Scientist: The target is a transcriptional regulatory protein from Bacillales, or possibly one domain of it: MNVLITEDDFRVAHIHEQFLAGIDGITVIGKTSTCKETLDFVATQQPNLILLDNYMPDGLGIDLIDNIHAISPQIDIILVSAENEMRYFEKALRKGVKGIIIKPATRENFVATIENYVAKQKLLENREVVDQEVIDQFFGTPSTTKPTEFIKGIDPLSLEKVETILKTEQKGITIEAMGKKMKASRTTARRYLEYLVSTEKCYAELAYGIVGRPERHYYYKR

The starting minibinder is: HIPTRREQRRIYQNRQDRGALAQLNVSIPELEELEAGGEFTETDAGWLAEWRAMRAKFMRESAAR

Modelled complex:
């Protein structure tokens, strides 16, 4: 998946790029710092996703969305904004953004938003028709899933995968190993494992090696 | 009063600096928590060192103003 970062501050763009580096299947193909530079990039390159800052020296990112879609309507946008007023949120929703991140972002929330977007795209891949189960999963509509899991950035399909992996790991599993098995970031693996600890479905212990720092291991609670 | 071009650039830069500092003040404690919990990799250590250096530079530049 090819990602463009649009952020007027290269220091913040670098931090966001570092957050993305932990997500498998993500490639940052560019960084832009103005509205004009962003439109020029879109006209010559084909990002799948733009992480679009709102405040730029030559305009607002939210006002750029229609121009981006006029060039390439299939580009998805996640708005990254310091703005938290309801009217901007509603405007972003009407323009069809796939997510909104409020700055300053934790790595946990940033990565969760991107991985949720990726999971939803995978849910739609290679389908000519849709059924109600797919629709419900895409929108997080409860047939049996509690809203609190979704609010905490917990996708029920990913949670089930994590539980299944835990059940097969008799010697416990580290966050790094879980992330590898999930094909997800370390930050995402941590979020799911700690969620399962909070619900008492697994427990964690520090394991000490001969050299180096102890590592946290997670064990399924039978 | 209408700010000069130099004053406009300074106002804009100060806004950027506050935003970057706000991001670092969220991100640095987040990694420090991972360190305390035994979840800290060499990659995390490299980022934490880089982010601490960036924050220290902001603090030095603020004090010089």
């Amino acid at each position: 998946m090819n990602v463009l970062i649009t952020e007027d501050d290269f220091r913040v763009a670098h931090i966001h790029e570092q957050f993305l580096a932990g997500i498998d299947g993500i490639t940052v193909i560019g960084k832009t710092s103005t509205c004009k530079e962003t439109l020029d990039f879109v006209a010559t390159q084909q990002p799948n996703l733009i992480l679009l800052d709102n405040y730029m020296p030559d305009g607002l990112g939210i006002d750029l969305i229609d121009n981006i879609h006029a060039i390439s309507p299939q580009i998805d946008i996640i708005l990254v904004s310091a703005e938290n007023e309801m009217r901007y949120f509603e405007k972003a929703l009407r323009k069809g953004v796939k997510g909104i991140i409020i700055k300053p972002a934790t790595r946990e929330n940033f990565v969760a938003t991107i991985e949720n977007y990726v999971a939803k795209q995978k849910l739609l891949e290679n389908r000519e028709v849709v059924d109600q189960e797919v629709i419900d999963q895409f929108f997080g509509t409860p047939s049996t899933t509690k809203p609190t899991e979704f609010i905490k950035g917990i996708d029920p399909l990913s949670l089930e995968k994590v539980e299944t992996i835990l059940k097969t790991e008799q010697k416990g599993i580290t966050i790094e190993a879980m992330g590898k098995k999930m094909k997800a970031s370390r930050t995402t693996a941590r979020r799911y494992l700690e969620y399962l600890v909070s619900t008492e479905k697994c427990y964690a212990e520090l394991a000490y090696g001969i050299v180096g720092r102890p590592e946290r291991h997670y064990y399924y609670k039978r | 009063h209408i700010p000069t071009r130099r004053e406009q650039r300074r106002i804009y830069q100060n806004r950027q600096d506050r935003g970057a500092l706000a991001q670092l003040n969220v991100s640095i404690p987040e990694l420090e928590e991972l360190e305390a919990g035994g979840e800290f990799t060499e990659t995390d250590a490299g980022w934490l060192a880089e982010w601490r250096a960036m924050r220290a530079k902001f603090m030095r530049e603020s004090a010089a103003r």

How does it sit?

Colleague: All structures and binding effects here are computed, not measured. The binder's first helix runs past target Asp8, Arg11, Ile15 and the stretch from Pro104 to Glu108. Its loop puts Glu39 between target Arg190 and Arg216, and its second helix meets target His14, Gln18, Phe19 and Arg107. Each variant is compared with the parent, the best design so far.

Scientist: Binder Leu24, in the first helix, rests against target Ile15. Is the effect of Leu24Ala on affinity positive, negative, or null?

Colleague: Negative, in the prediction. Alanine makes no lasting contact, probably being too short to cover that hydrophobic spot.

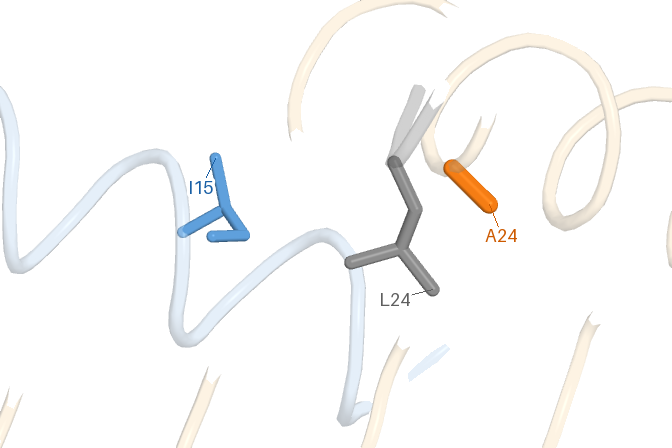
Leu24Ala beside target Ile15, with the old side chain gray, the new one orange and target residues blue. These views use one predicted model apiece and draw its polar contacts as dashes; a bond that most other predictions lack is treated as absent in the text.

Scientist: Binder Ala22 lies against target Pro104. Would Ala22Val hurt how this binder sticks?

Colleague: Yes, it's predicted to hurt badly. No reliable pose emerges, so crowding by the branched side chain is only a guess.

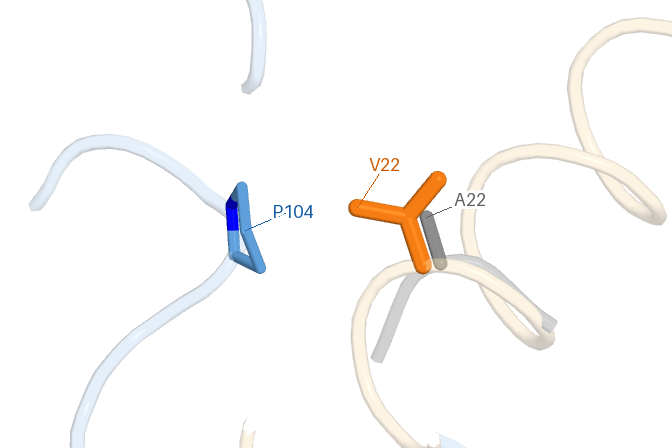
Ala22Val beside target Pro104.

Scientist: Binder Ser27 just grazes target Ile15, Phe19 and Ala105. Any binding benefit from Ser27Asp?

Colleague: None. It's a large predicted liability, and the binder's placement becomes uncertain. Burying a charge among those nonpolar residues is probably costly.

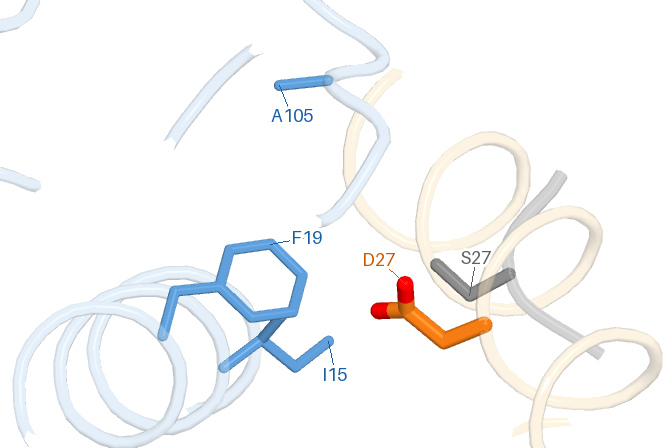
Ser27Asp with target Ile15, Phe19 and Ala105.

Scientist: In the binder's second helix, Glu50 hydrogen-bonds to target His14 and Gln18. Is Glu50Asp neutral as far as binding goes?

Colleague: No, it's predicted to be detrimental. Aspartate keeps only the bond to target Gln18, apparently lacking the reach to serve both partners.

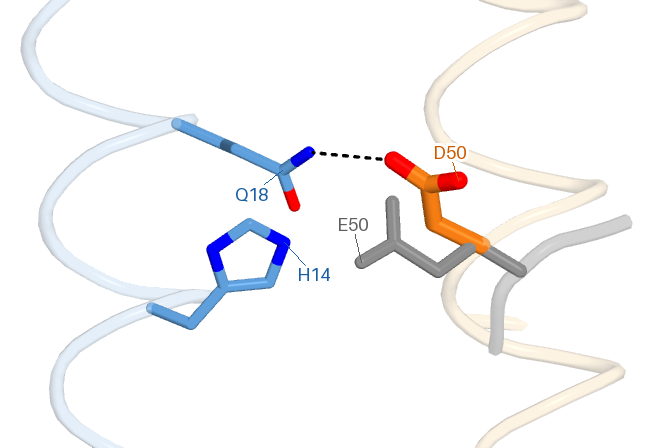
Glu50Asp with target His14 and Gln18.

Scientist: Binder Glu30 leans on target Thr106 and Arg107 and hydrogen-bonds to the backbone of Arg107 and Glu108. In the binder's loop, Phe40 meets target Arg213 through packing and a backbone hydrogen bond. Does the Glu30Asn plus Phe40Gln variant enhance binding?

Colleague: No, it greatly reduces predicted binding. Gln40 hydrogen-bonds to target Arg213, but Asn30 hardly reaches the target, and binder Asp44 loses its salt bridge to target Arg186. Neither swap can be blamed alone.

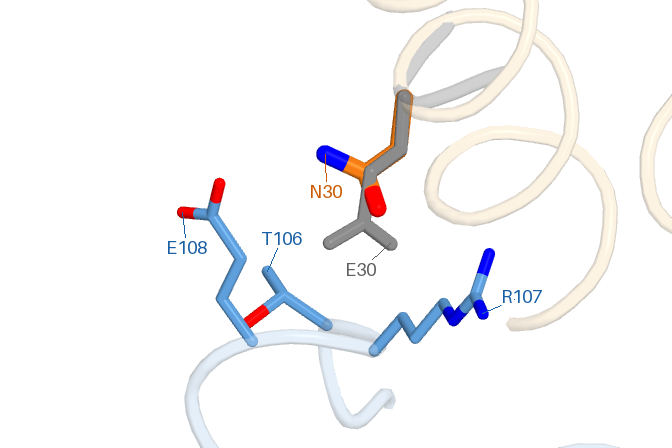
Glu30Asn with target Thr106, Arg107 and Glu108.

Scientist: Binder Ala22 sits on target Pro104, while binder Leu34 skims target Arg107, Arg186 and Arg190. Is the effect of Ala22Thr with Leu34Met positive, negative, or null?

Colleague: Negative, as modelled. Thr22 still meets target Pro104, and Met34 only brushes target Arg107. Threonine branches like valine, suggesting limited room, though this pair doesn't isolate the cause.

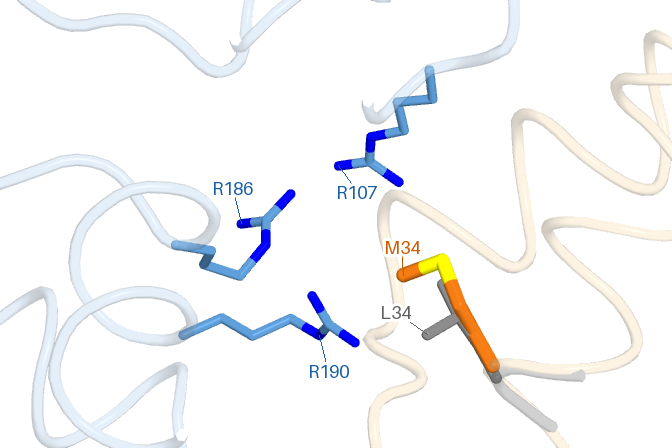
Leu34Met with target Arg107, Arg186 and Arg190.

Scientist: Would Glu30Tyr hurt, replacing the binder glutamate that bonds to the target backbone at Arg107 and Glu108?

Colleague: Yes, it's predicted to hurt. Tyrosine lies against target Arg107 but makes neither hydrogen bond. Packing alone seems a poor substitute.

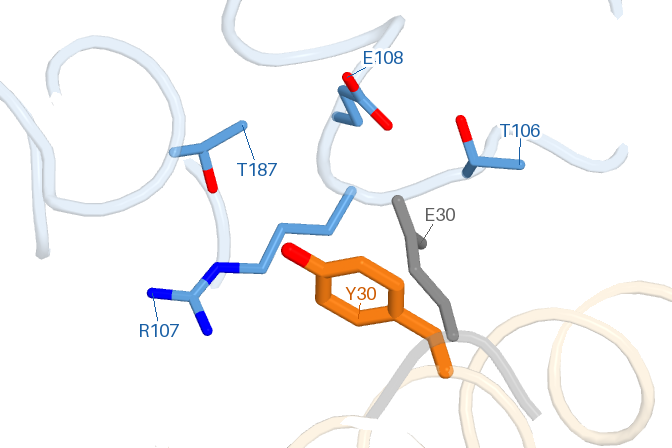
Glu30Tyr with target Thr106, Arg107, Glu108 and Thr187.

Scientist: Binder Trp47, in the second helix, rests on target Gln18. Any binding benefit from Trp47Glu?

Colleague: No real benefit or harm is predicted, so the parent stays. Glutamate forms salt bridges with target Arg107 and Arg186, which may merely offset the lost packing and the cost of shedding water.

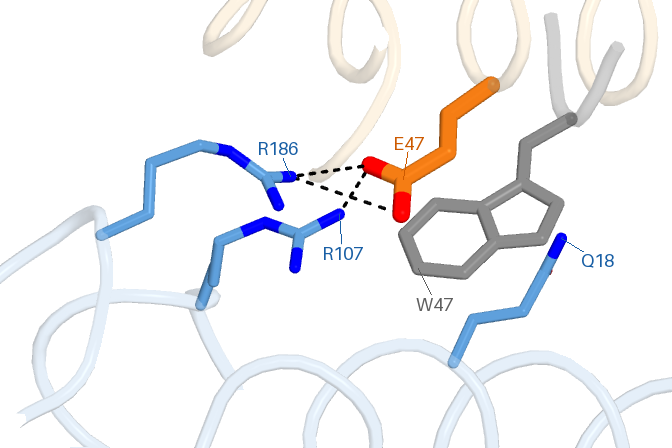
Trp47Glu with target Gln18, Arg107 and Arg186.

Scientist: Binder Gln23 touches target Ile15 and Pro104 and hydrogen-bonds to the backbone of Ala105. Is Gln23Leu a neutral change?

Colleague: Yes, about neutral in the prediction, and it isn't kept. The pose shifts, and leucine nestles against target Val12, Ile15 and Phe19. Hydrophobic contact plausibly compensates for the missing hydrogen bond.

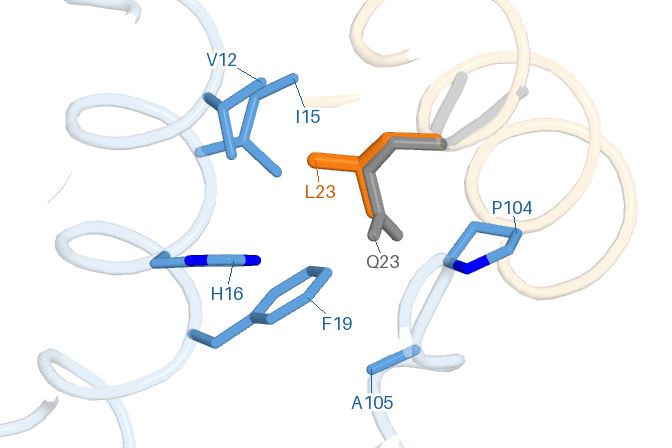
Gln23Leu, with the old binder laid onto the new pose, near target Val12, Ile15, Phe19, Pro104 and Ala105.

Scientist: Binder Glu42, in the second helix, has no consistent target partner. Does the Glu42Tyr variant enhance binding?

Colleague: No, it reduces predicted binding. Tyrosine finds no partner either. Binder Phe40 loses its bond to target Arg213, and binder Trp51 leaves target Phe19, but the local contacts don't explain why.

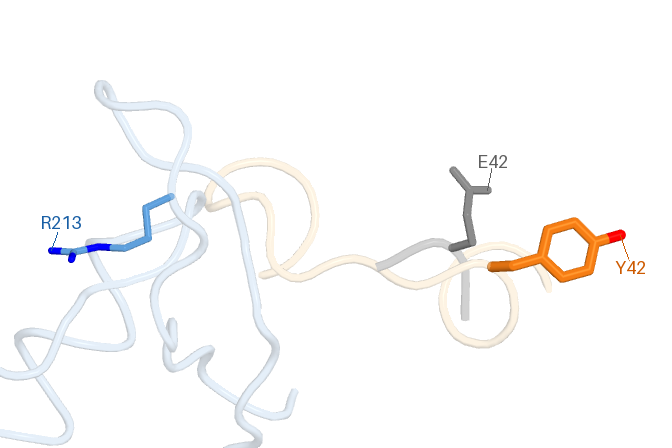
Glu42Tyr with target Arg213.

Scientist: Back at binder Glu30, against target Thr106 and Arg107, is the effect of Glu30Pro positive, negative, or null?

Colleague: Negative, by prediction. Proline holds no stable contact and may strain the helix. As with asparagine and tyrosine, losing the hold on the target backbone is a likely cost.

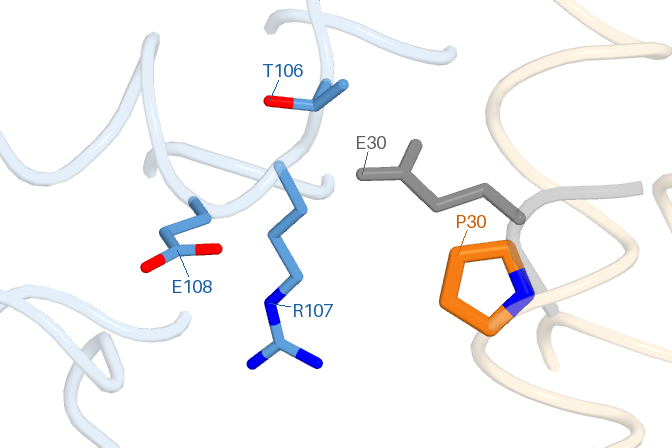
Glu30Pro with target Thr106, Arg107 and Glu108.

Scientist: Would Gln23Glu hurt, where the binder's glutamine meets target Ile15, Pro104 and Ala105?

Colleague: Yes, it's expected to hurt a great deal. Glutamate keeps the target Pro104 and Ala105 contacts, trades Ile15 for Val12 and hydrogen-bonds to His16. Those bonds probably can't repay burying a charge in a site that accepts uncharged glutamine or leucine.

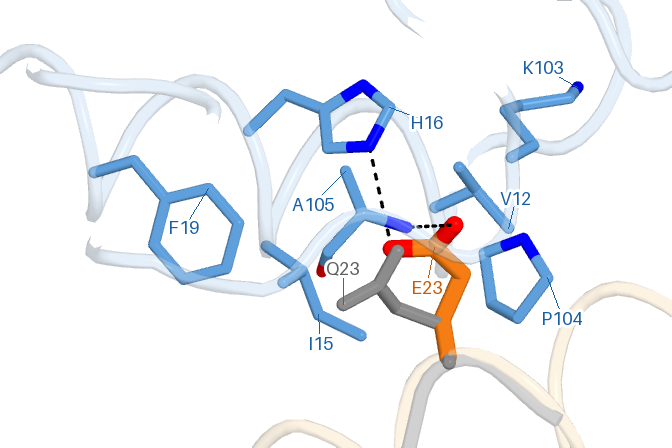
Gln23Glu with target Val12, Ile15, His16, Pro104 and Ala105.

Scientist: Binder Gln16, in the first helix, hydrogen-bonds to target Asp8 and touches Asp9. Any binding benefit from Gln16Leu?

Colleague: Yes, a predicted benefit, and this becomes the parent. Leucine lies against both aspartates, while binder Arg15 gains a salt bridge to target Asp8 and binder Trp47 reaches target Ala21. These may outweigh hydrogen bonds that water could readily supply.

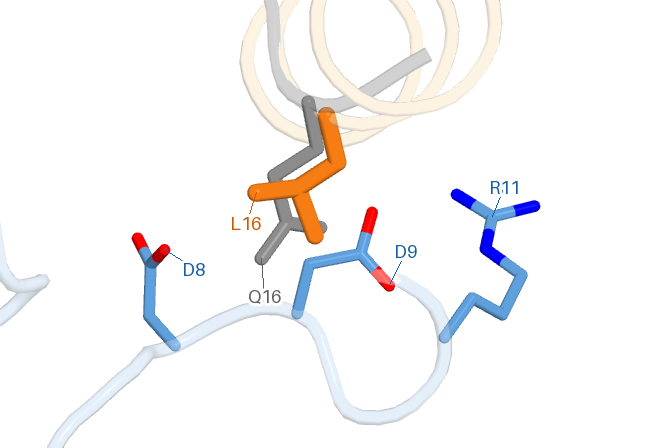
Gln16Leu with target Asp8, Asp9 and Arg11.

Scientist: Is Glu50Lys neutral, reversing the charge of the binder residue bonded to target His14 and Gln18?

Colleague: No, it's computed to be detrimental. Lysine loses both bonds and only grazes target His14. Together with the aspartate result, that suggests both length and hydrogen-bond acceptance matter.

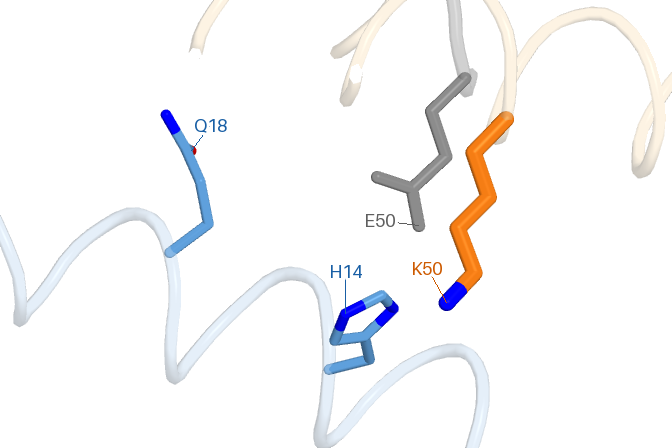
Glu50Lys with target His14 and Gln18.

Scientist: In this parent, binder Asp44 of the second helix forms a salt bridge with target Arg107. Does the Asp44Glu variant enhance binding?

Colleague: Yes, it enhances predicted binding and is carried forward. Glutamate keeps the bridge and also lies along that arginine, while binder Leu34 settles against target Arg190. The extra length probably lets the charges pair more comfortably.

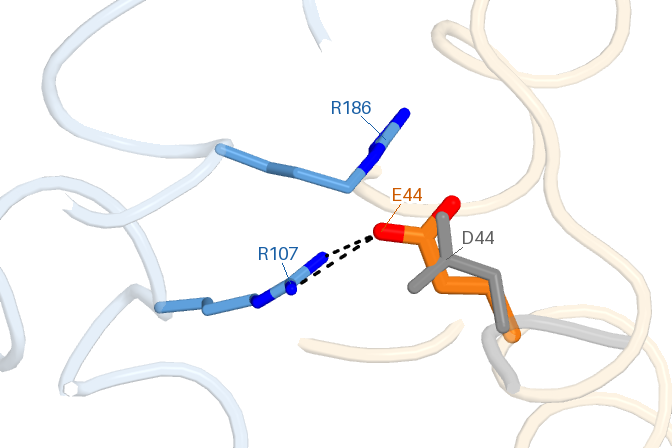
Asp44Glu with target Arg107 and Arg186.

Scientist: Binder Tyr12 hydrogen-bonds to target Asp8 and touches Pro57. Late in the binder's second helix, Phe58 now just brushes target Arg11. Is the effect of Tyr12His with Phe58Glu positive, negative, or null?

Colleague: Strongly negative, as predicted. The binder adopts a different pose, and neither new residue holds a contact. Tyrosine may be an anchor, but either swap could be responsible.

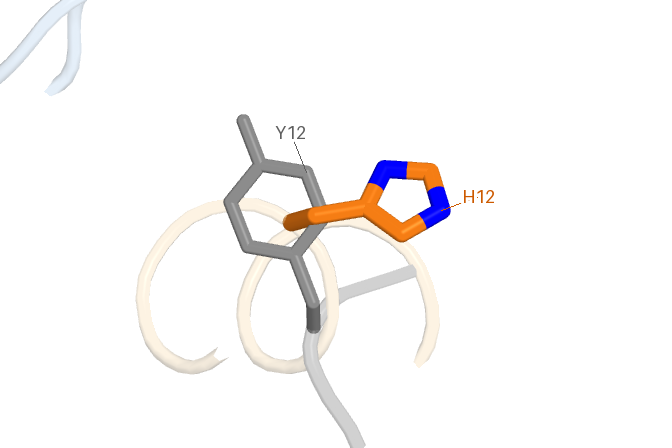
Tyr12His, with the old binder laid onto the new pose and no target residue close enough to draw.

Scientist: Binder Phe40 has no stable contact in this parent, and Phe58 only skims target Arg11. Would Phe40Ile with Phe58Thr hurt?

Colleague: No, it's predicted to help, actually, and both swaps join the parent. Ile40 makes a backbone hydrogen bond to target Arg213. Thr58 hydrogen-bonds to target Arg11, which binder Ala20 now touches too. Trading underused rings for these contacts may explain it, though the credit can't be divided.

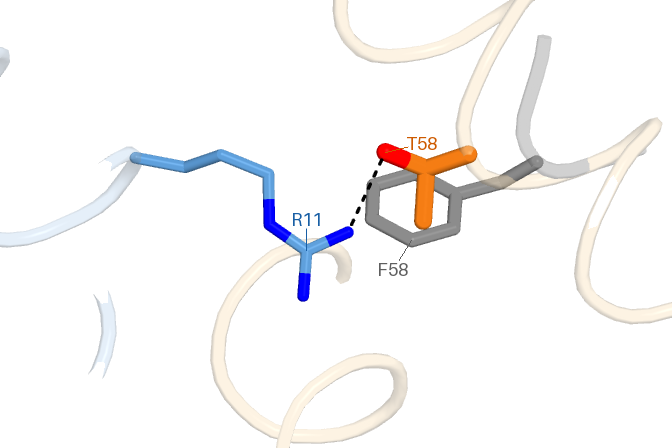
Phe58Thr with target Arg11.

Scientist: Binder Ala20 touches target Arg11, and binder Gln23 still meets target Ile15, Pro104 and Ala105. Any binding benefit from Ala20Leu with Gln23Leu?

Colleague: Predicted binding is about the same, so the parent stays. Leu20 contacts target Arg11 and Val12, and Leu23 contacts target Val12, Ile15 and Phe19. But the bond to target Ala105 goes, and binder Met54 and Thr58 release target Arg11, so gains and losses may cancel.

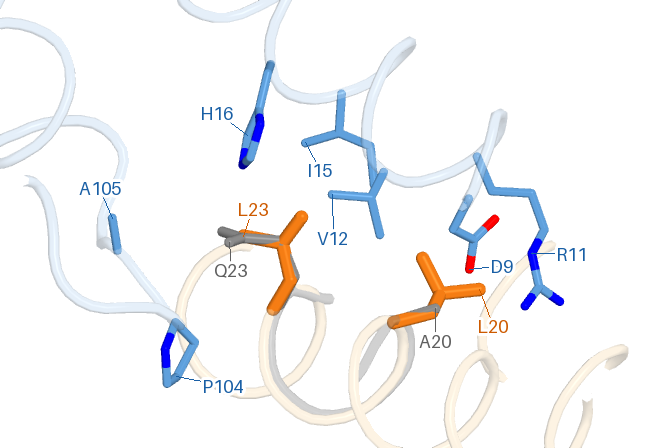
Gln23Leu and Ala20Leu with target Arg11, Val12, Ile15, Pro104 and Ala105.

Scientist: Which design comes out best overall?

Colleague: The one carrying Gln16Leu, Phe40Ile, Asp44Glu and Phe58Thr. It is predicted to bind far better than the start, with a confidently modelled interface. Its sequence is: HIPTRREQRRIYQNRLDRGALAQLNVSIPELEELEAGGEITETEAGWLAEWRAMRAKTMRESAAR

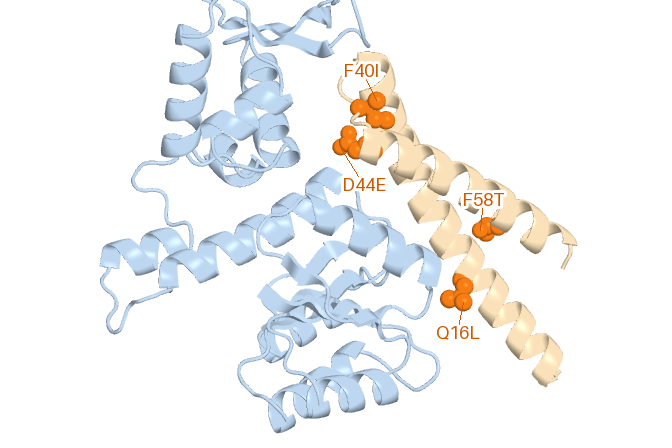
The whole final complex, with the target pale blue, the binder pale orange and side chains that differ from the start as orange spheres.

Scientist: So what does this target want from a binder?

Colleague: Around target Ile15 and Pro104, the predictions favor an uncharged, close-fitting binder face: small residues at 22 and 27, glutamine or leucine at 23, and leucine at 24. They favor glutamate at binder 30 for the target backbone at Arg107, at 44 for target Arg107 and Arg186, and at 50 for target His14 and Gln18. They also prefer binder Leu16 beside target Asp9, and binder Ile40 and Thr58 as a pair, with Tyr12 probably worth keeping. Binder Asp17 and Glu39 supply salt bridges and Trp51 covers target Ile15 and Phe19, though no swap tests those three.

The predictions argue against negative charge at binder 23 or 27, branching at 22, shortening 24 or 50, lysine at 50, tyrosine at 42, and giving up the backbone bonding at 30. Extra contacts, such as salt bridges from binder 47, need not improve predicted binding when others are lost in exchange.